The binder covers a patch of an MGMT family protein from Corallococcus where a helix bearing arginines meets loops rich in glycine and proline. It is a 74-residue minibinder with two helices, the first of which supplies most of the interface.

Target sequence: MPPKKPAAAPLPFHESVMHQVRSIPRGEVRSYAQVALYAGRPGGARGVGRELKLLPGTRTQVPWWRVIRSDGTLAPPVAHEQARRLRLEGVTVSERGQVFRVALKDREDG

Starting binder: SSEERRRYIRMRIYVILDDLLMGIDFKLELFIYYAKTKGKSPSEIAAYLIKTIEKIIKEIEKFLEKLKEVLAAA

Here is the predicted structure of the unmutated complex.
Amino acid sequence: MPPKKPAAAPLPFHESVMHQVRSIPRGEVRSYAQVALYAGRPGGARGVGRELKLLPGTRTQVPWWRVIRSDGTLAPPVAHEQARRLRLEGVTVSERGQVFRVALKDREDG
Amino acid sequence: SSEERRRYIRMRIYVILDDLLMGIDFKLELFIYYAKTKGKSPSEIAAYLIKTIEKIIKEIEKFLEKLKEVLAAA
Repeated sequence: MPPKKPAAAPLPFHESVMHQVRSIPRGEVRSYAQVALYAGRPGGARGVGRELKLLPGTRTQVPWWRVIRSDGTLAPPVAHEQARRLRLEGVTVSERGQVFRVALKDREDG
Repeated sequence: SSEERRRYIRMRIYVILDDLLMGIDFKLELFIYYAKTKGKSPSEIAAYLIKTIEKIIKEIEKFLEKLKEVLAAA
């Protein structure tokens, strides 16, 4: 028996967030705001952060490390692990004063 | 149209405020995790809290700069 209208019914926010994060290719990043927007909740960046449960030792099963803040900085509770995983994927991550930042303009004149 | 521009400005303000609150949440969660670590003295916890507050103040300052930019573009 086919679902009545699966394409017209929005996914719950949690599932939408996980779907969007799972879709981020290796070596790419998206902001929490971008994930929230594509998950159907503009202005829901804070909710995305909560859905990903970003605490030290997180066991979230999607590529959570590919989600960054809009200014390129990493989430402090997980910043060291996030930087490590991003660097393994070829993403340039700088560190200054314990702030980790993805170099958004790293492609210029390499 | 001016109505489209007002709606855009409202959404921009909401988005940058939401991002600020998320950043504050991350810093407070890290502080709480640190404060619960066994063996931290009260003076160590207080010092870390001061650093946490200083970082939050910087976040608020960045938010204010973004807000000024949104209003100037209006």

Every structure and every shift in binding described here comes from computation, not experiment. Each candidate is made from, and compared with, the best design so far, called the incumbent.

## Position 22 to leucine

In which direction does M22L push predicted binding? Sharply upward, and this candidate becomes the incumbent. Like the methionine before it, Leu22 on the first helix rests against target Tyr32, Ala45 and Arg46, although binder Asp25 loses its salt bridge to target Arg50. The contacts do not explain the gain; perhaps the less flexible leucine fills the same space at a lower cost in entropy.

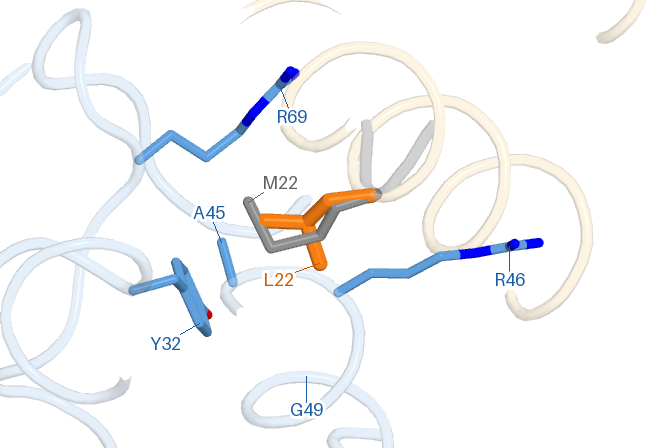
M22L beside target Tyr32, Ala45 and Arg46, with the old side chain gray, the new one orange and the target blue. The close-ups each come from a single predicted structure, whose polar contacts are dashed; some don't hold up in repeat predictions, and the text doesn't count them.

## Position 30 to isoleucine

Is modelled binding lower or higher after L30I? Lower, so Leu30 stays. Both side chains lie against target Pro76 and Pro77, but binder Leu22 loses touch with target Ala45, which may reflect a small shift of the helix.

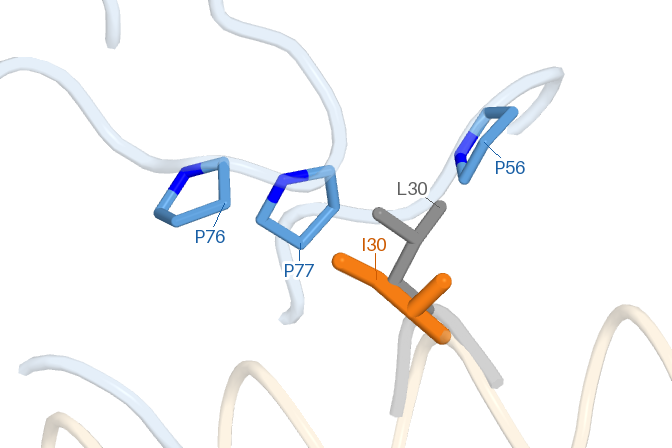
L30I with target Pro56, Pro76 and Pro77.

## Positions 14, 18, 21 and 22

What does Y14V/D18I/L21F/L22M do to predicted affinity? It lowers it greatly, and the incumbent stands. The original residues cover target Tyr32, Gly43, Ala45 and Arg46, whereas the candidate cannot be placed reliably. Isoleucine cannot make the side-chain hydrogen bonds of Asp18, and L22M undoes an earlier gain, but no single mutation can be blamed.

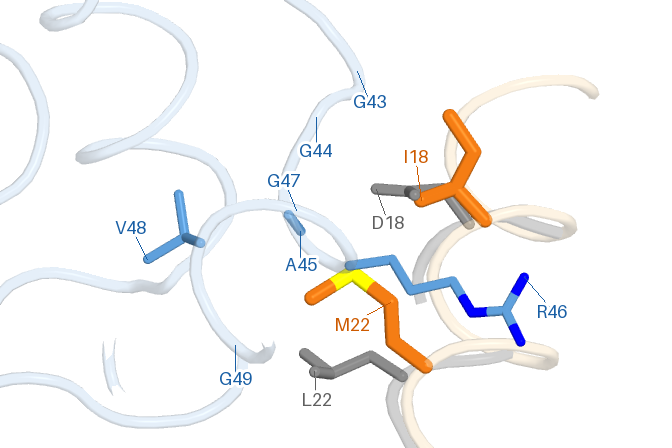
L22M and D18I, laid onto the incumbent's pose, beside target Gly43 through Gly49.

## Position 18 to histidine

Which way does D18H move computed binding? Steeply downward, leaving the binder's placement uncertain, so Asp18 is kept. The aspartate hydrogen-bonds to the backbone of target Ala45 and Arg46, at the start of a helix. A small carboxylate suits the exposed amide groups typical of such a site, and histidine probably matches neither its shape nor its charge.

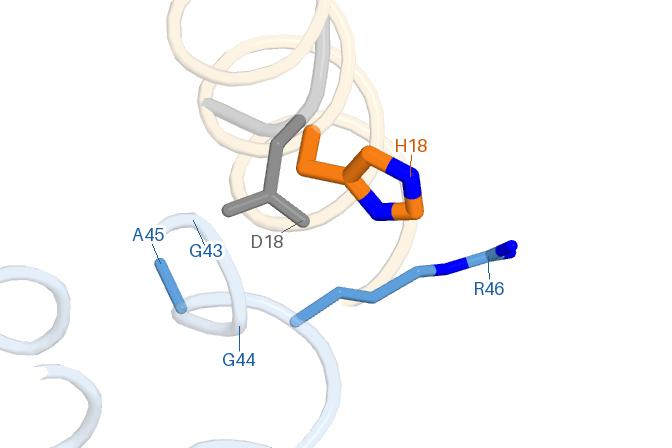
D18H with target Gly43, Gly44, Ala45 and Arg46.

## Position 26 to tyrosine

Is binding expected to be lower or higher after F26Y? Much lower, and the mutation is dropped. Binder Phe26 sits among target Tyr32, Arg69, Ala75, Pro76 and Pro77. The tyrosine version yields no dependable complex, so we can only infer that its hydroxyl lacks room or a partner.

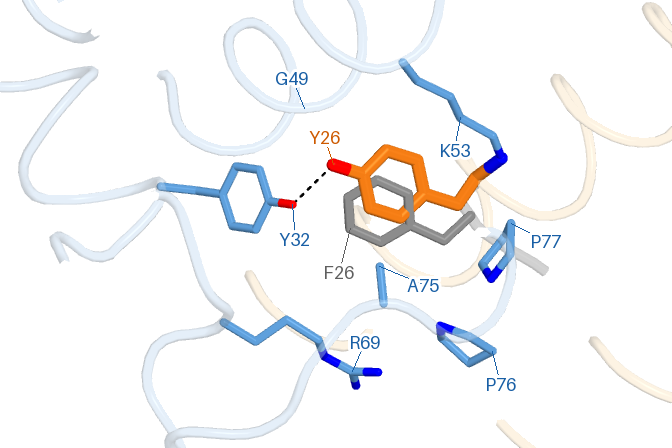
F26Y among target Tyr32, Arg69, Ala75, Pro76 and Pro77.

## Position 27 to glutamine

What does K27Q do to modelled affinity? It raises it, giving a new incumbent. Binder Lys27 holds a positive charge near target Arg69, while the neutral glutamine only grazes target Pro76. Relief of repulsion is the likely benefit.

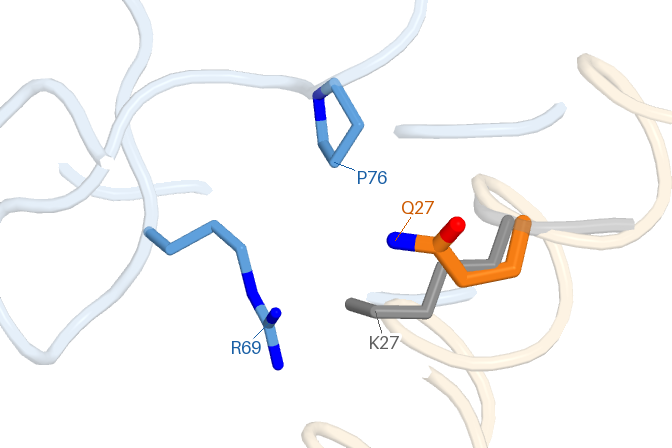
K27Q near target Arg69 and Pro76.

## Position 29 to leucine

In which direction does E29L push predicted binding? Nowhere much, so Glu29 remains. The glutamate brushes target Leu54 and Leu55, and leucine settles more fully against Leu55. Extra hydrophobic contact here apparently buys little.

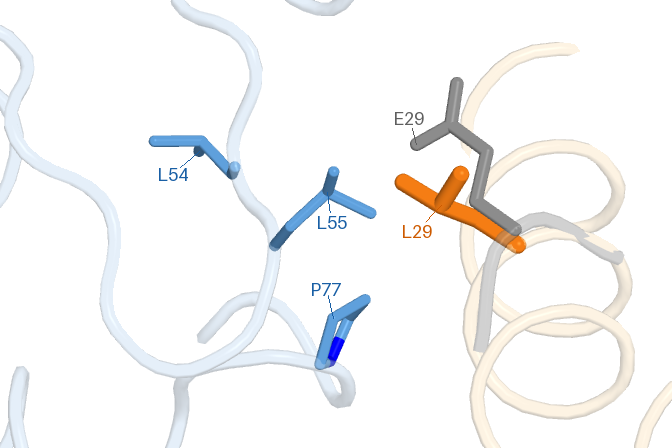
E29L with target Leu54, Leu55 and Pro77.

## Position 60 to arginine

Is computed binding lower or higher after I60R? Far lower, and Ile60 stays. Neither residue at this second-helix position keeps contact with the target, yet binder Asp18 loses its packing against target Gly44. A charged replacement for isoleucine may disturb how the binder's own helices fit together.

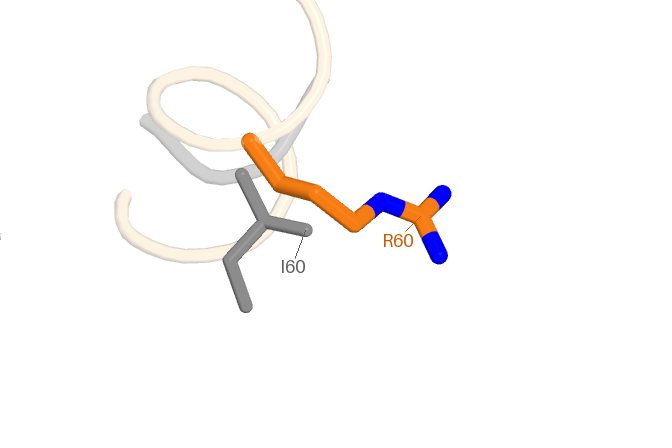
I60R, with no target residue near enough to draw.

## Position 22 to glutamine

What does L22Q do to predicted affinity? It cuts it severely, so leucine is retained. Glutamine still meets target Tyr32, Ala45 and Arg46, and even adds a hydrogen bond to the Ala45 backbone. Binder Met11 and Glu29 gain packing against target Pro42 and Pro77, while binder Asp25 and Tyr33 lose theirs against target Arg46 and Pro56. Taking a polar amide out of water probably costs more than the new bond repays.

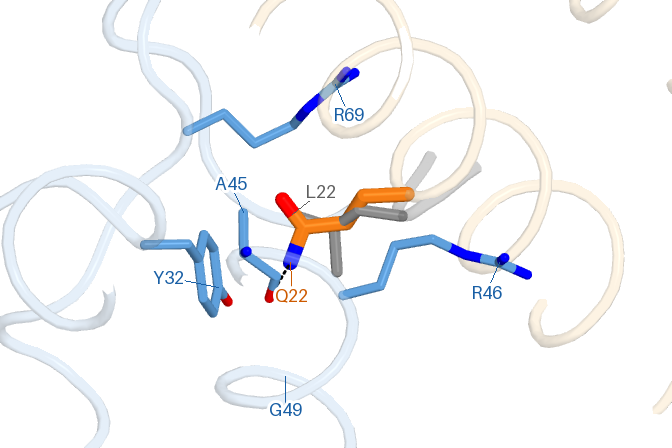
L22Q beside target Tyr32, Ala45 and Arg46.

## Positions 26, 27, 33 and 59

Where does F26L/Q27Y/Y33F/E59D send modelled binding? A long way down, and none of it is adopted. Binder Leu26 keeps target Ala75, Pro76 and Pro77 but gives up Tyr32 and Arg69. Tyr27 leans on target Pro76, Phe33 still meets target Pro56, and Asp59 preserves the salt bridge to target Arg69. Elsewhere, binder Asp19 loses its backbone hydrogen bond with that arginine, and binder Lys62 nears the similarly charged target Arg101. The individual effects cannot be separated.

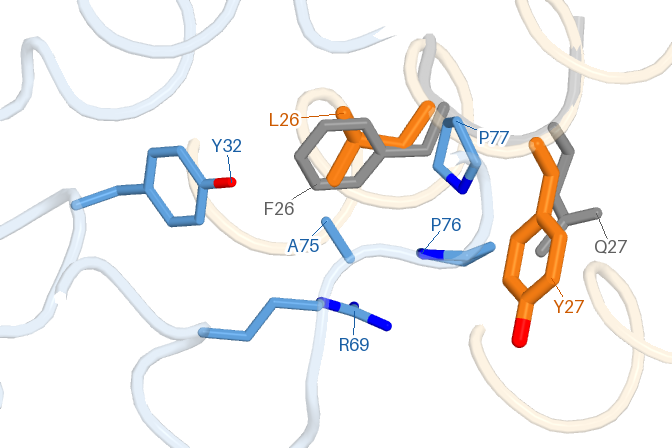
F26L and Q27Y with target Tyr32, Arg69 and Ala75 through Pro77.

## Position 39 to lysine

Is predicted binding lower or higher after G39K? Neither; it is essentially the same, and Gly39 stays. This position lies in the binder's loop, where neither residue has a lasting contact with the target.

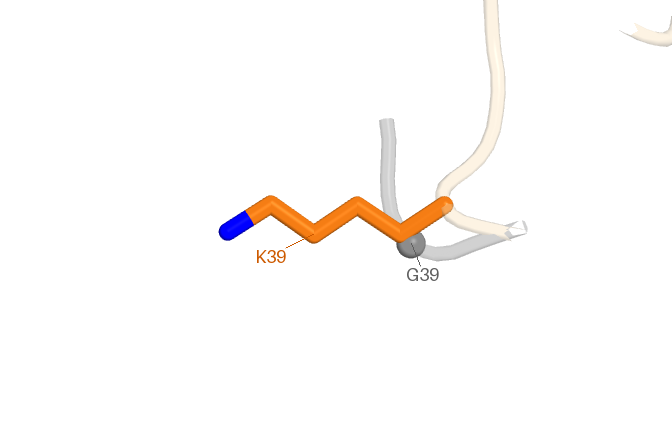
G39K, with no target residue within drawing range.

## Positions 7, 26, 29 and 32

What does R7K/F26L/E29D/I32E do to computed affinity? It raises it, and all four mutations enter the incumbent. Positions 7 and 32 stay off the interface. Leu26 keeps target Ala75 and Pro76 while releasing Tyr32, Arg69 and Pro77. Asp29 skims target Lys53, Leu55 and Pro77, where glutamate brushes Leu54 and Leu55.

Binder Leu22 now reaches target Arg69, and Gln27 sits more firmly on target Pro76. Repacking or added negative charge may suit this basic surface, but no mutation earns the credit alone; F26L also appears in a losing combination.

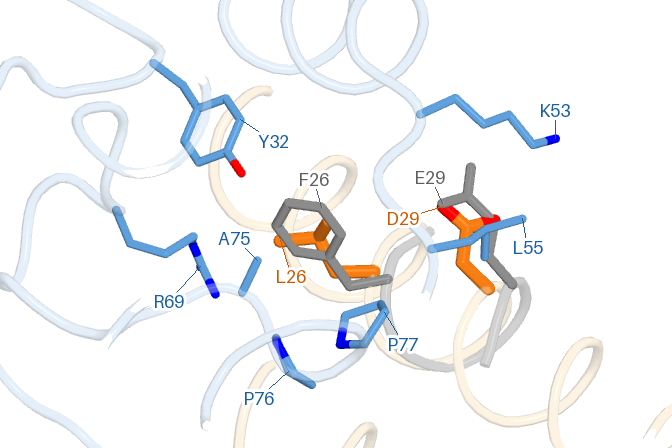
F26L and E29D with target Lys53, Leu55, Arg69 and Ala75 through Pro77.

## Position 73 to glutamate

Which way does A73E push expected binding? It stays about level, and the incumbent is unchanged. Near the end of the second helix, neither side chain engages the target, so negative charge here seems to offer nothing.

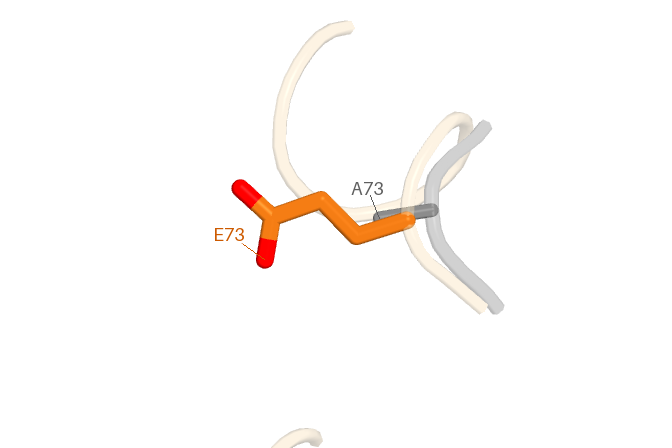
A73E, with no target residue close enough to show.

## Positions 18, 22, 29 and 33

Is modelled binding lower or higher after D18A/L22A/D29E/Y33R? Far lower, and the candidate, which finds no trustworthy placement, is discarded. The alanines remove the carboxylate that bonds to the target backbone and the leucine that spans target Tyr32, Ala45, Arg46 and Arg69. These are plausible causes, though the mutations facing target Leu55 and Pro56 may contribute.

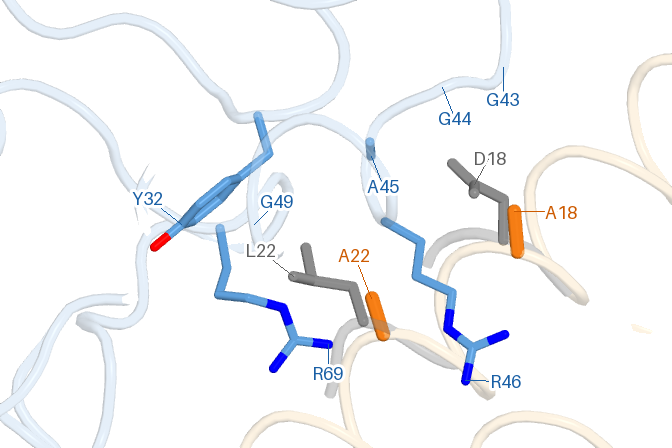
D18A and L22A, overlaid on the incumbent's pose, near target Tyr32, Ala45, Arg46 and Arg69.

## Position 30 to valine

What does L30V do to predicted affinity? It leaves it about unchanged, so Leu30 remains. Valine also covers target Pro76 and Pro77, while binder Leu26 trades target Ala75 for Pro77. Valine branches near the backbone just as isoleucine does, so branching alone is unlikely to explain the loss with L30I in an earlier incumbent.

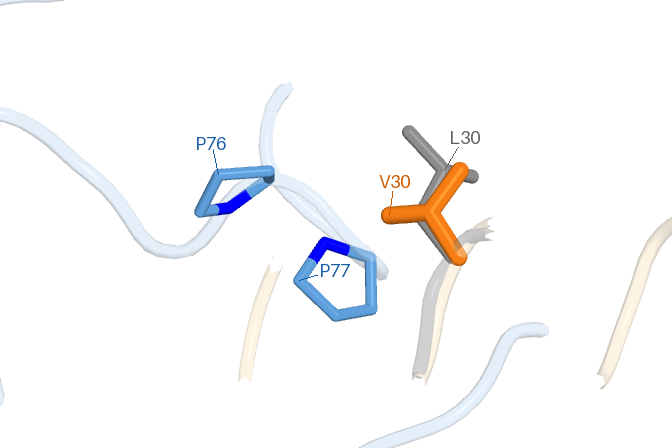
L30V against target Pro76 and Pro77.

## Position 19 to tryptophan

In which direction does D19W move computed binding? Strongly downward, and Asp19 is kept. It holds target Arg69 through a salt bridge and a backbone hydrogen bond, whereas the tryptophan candidate has no well-defined bound position. The large ring probably crowds this polar site.

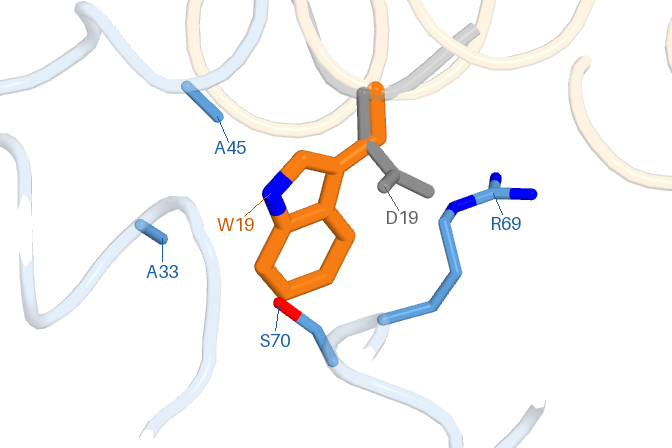
D19W, superimposed on the incumbent's pose, with target Ala33, Ala45, Arg69 and Ser70.

## Position 33 to leucine

Is predicted binding lower or higher after Y33L? Lower, so Tyr33 stays. Leucine still touches target Pro56, but binder Leu26 replaces Leu22 against target Arg69, and Gln27 loses its packing with target Pro76. Aromatic rings stack well on proline, and tyrosine may thereby steady the helix.

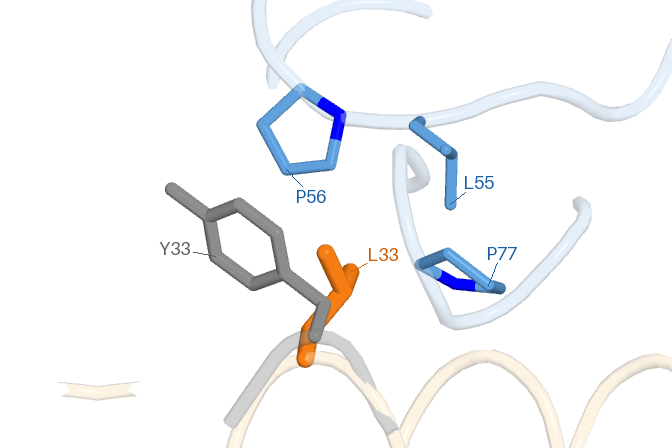
Y33L beside target Leu55, Pro56 and Pro77.

## Position 19 to asparagine

What does D19N do to modelled affinity? Essentially nothing, and the incumbent holds. Asparagine keeps the backbone hydrogen bond with target Arg69 and replaces the salt bridge with a hydrogen bond, while binder Leu26 picks up target Pro77. Alongside D19W, this suggests that small size and polarity matter more here than charge.

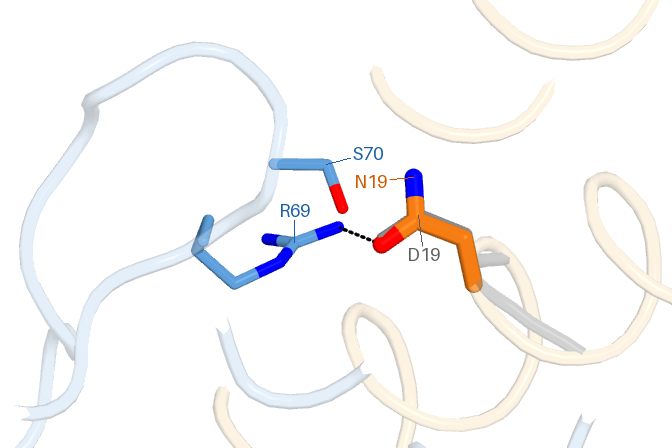
D19N with target Arg69 and Ser70.

## What the target asks of a binder

The best design carries R7K/M22L/F26L/K27Q/E29D/I32E. It has a confidently modelled interface and is predicted to bind far better than the start.

Final binder: SSEERRKYIRMRIYVILDDLLLGIDLQLDLFEYYAKTKGKSPSEIAAYLIKTIEKIIKEIEKFLEKLKEVLAAA

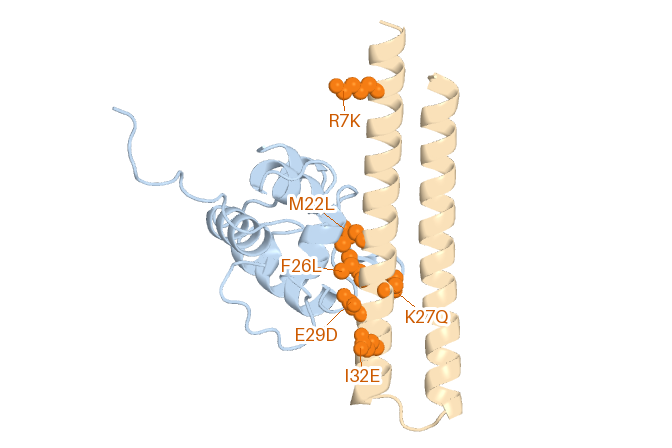
The whole final complex, with the target pale blue, the binder pale orange and the mutated side chains as orange spheres.

The predictions favor a helix anchored by Asp18, bonded to the backbone of target Ala45 and Arg46, and by a hydrophobic Leu22 against target Tyr32. Around target Arg69 they favor a small polar residue at 19, either aspartate or asparagine, and glutamine over lysine at 27. Binder Asp25 pairs with target Arg46 and Arg50, Glu59 with target Arg69, and Lys62 with target Asp71, although none is tested alone.

The target's prolines are best met by nonpolar surfaces: leucine or phenylalanine at binder position 26, leucine or valine at 30, and tyrosine at 33. Single mutations at 29, 39 and 73 make little difference. The predictions argue against replacing Asp18, adding a bulky ring at 19, putting polar groups at 22 or 26, and exchanging Ile60 for arginine, even though that position lies off the interface.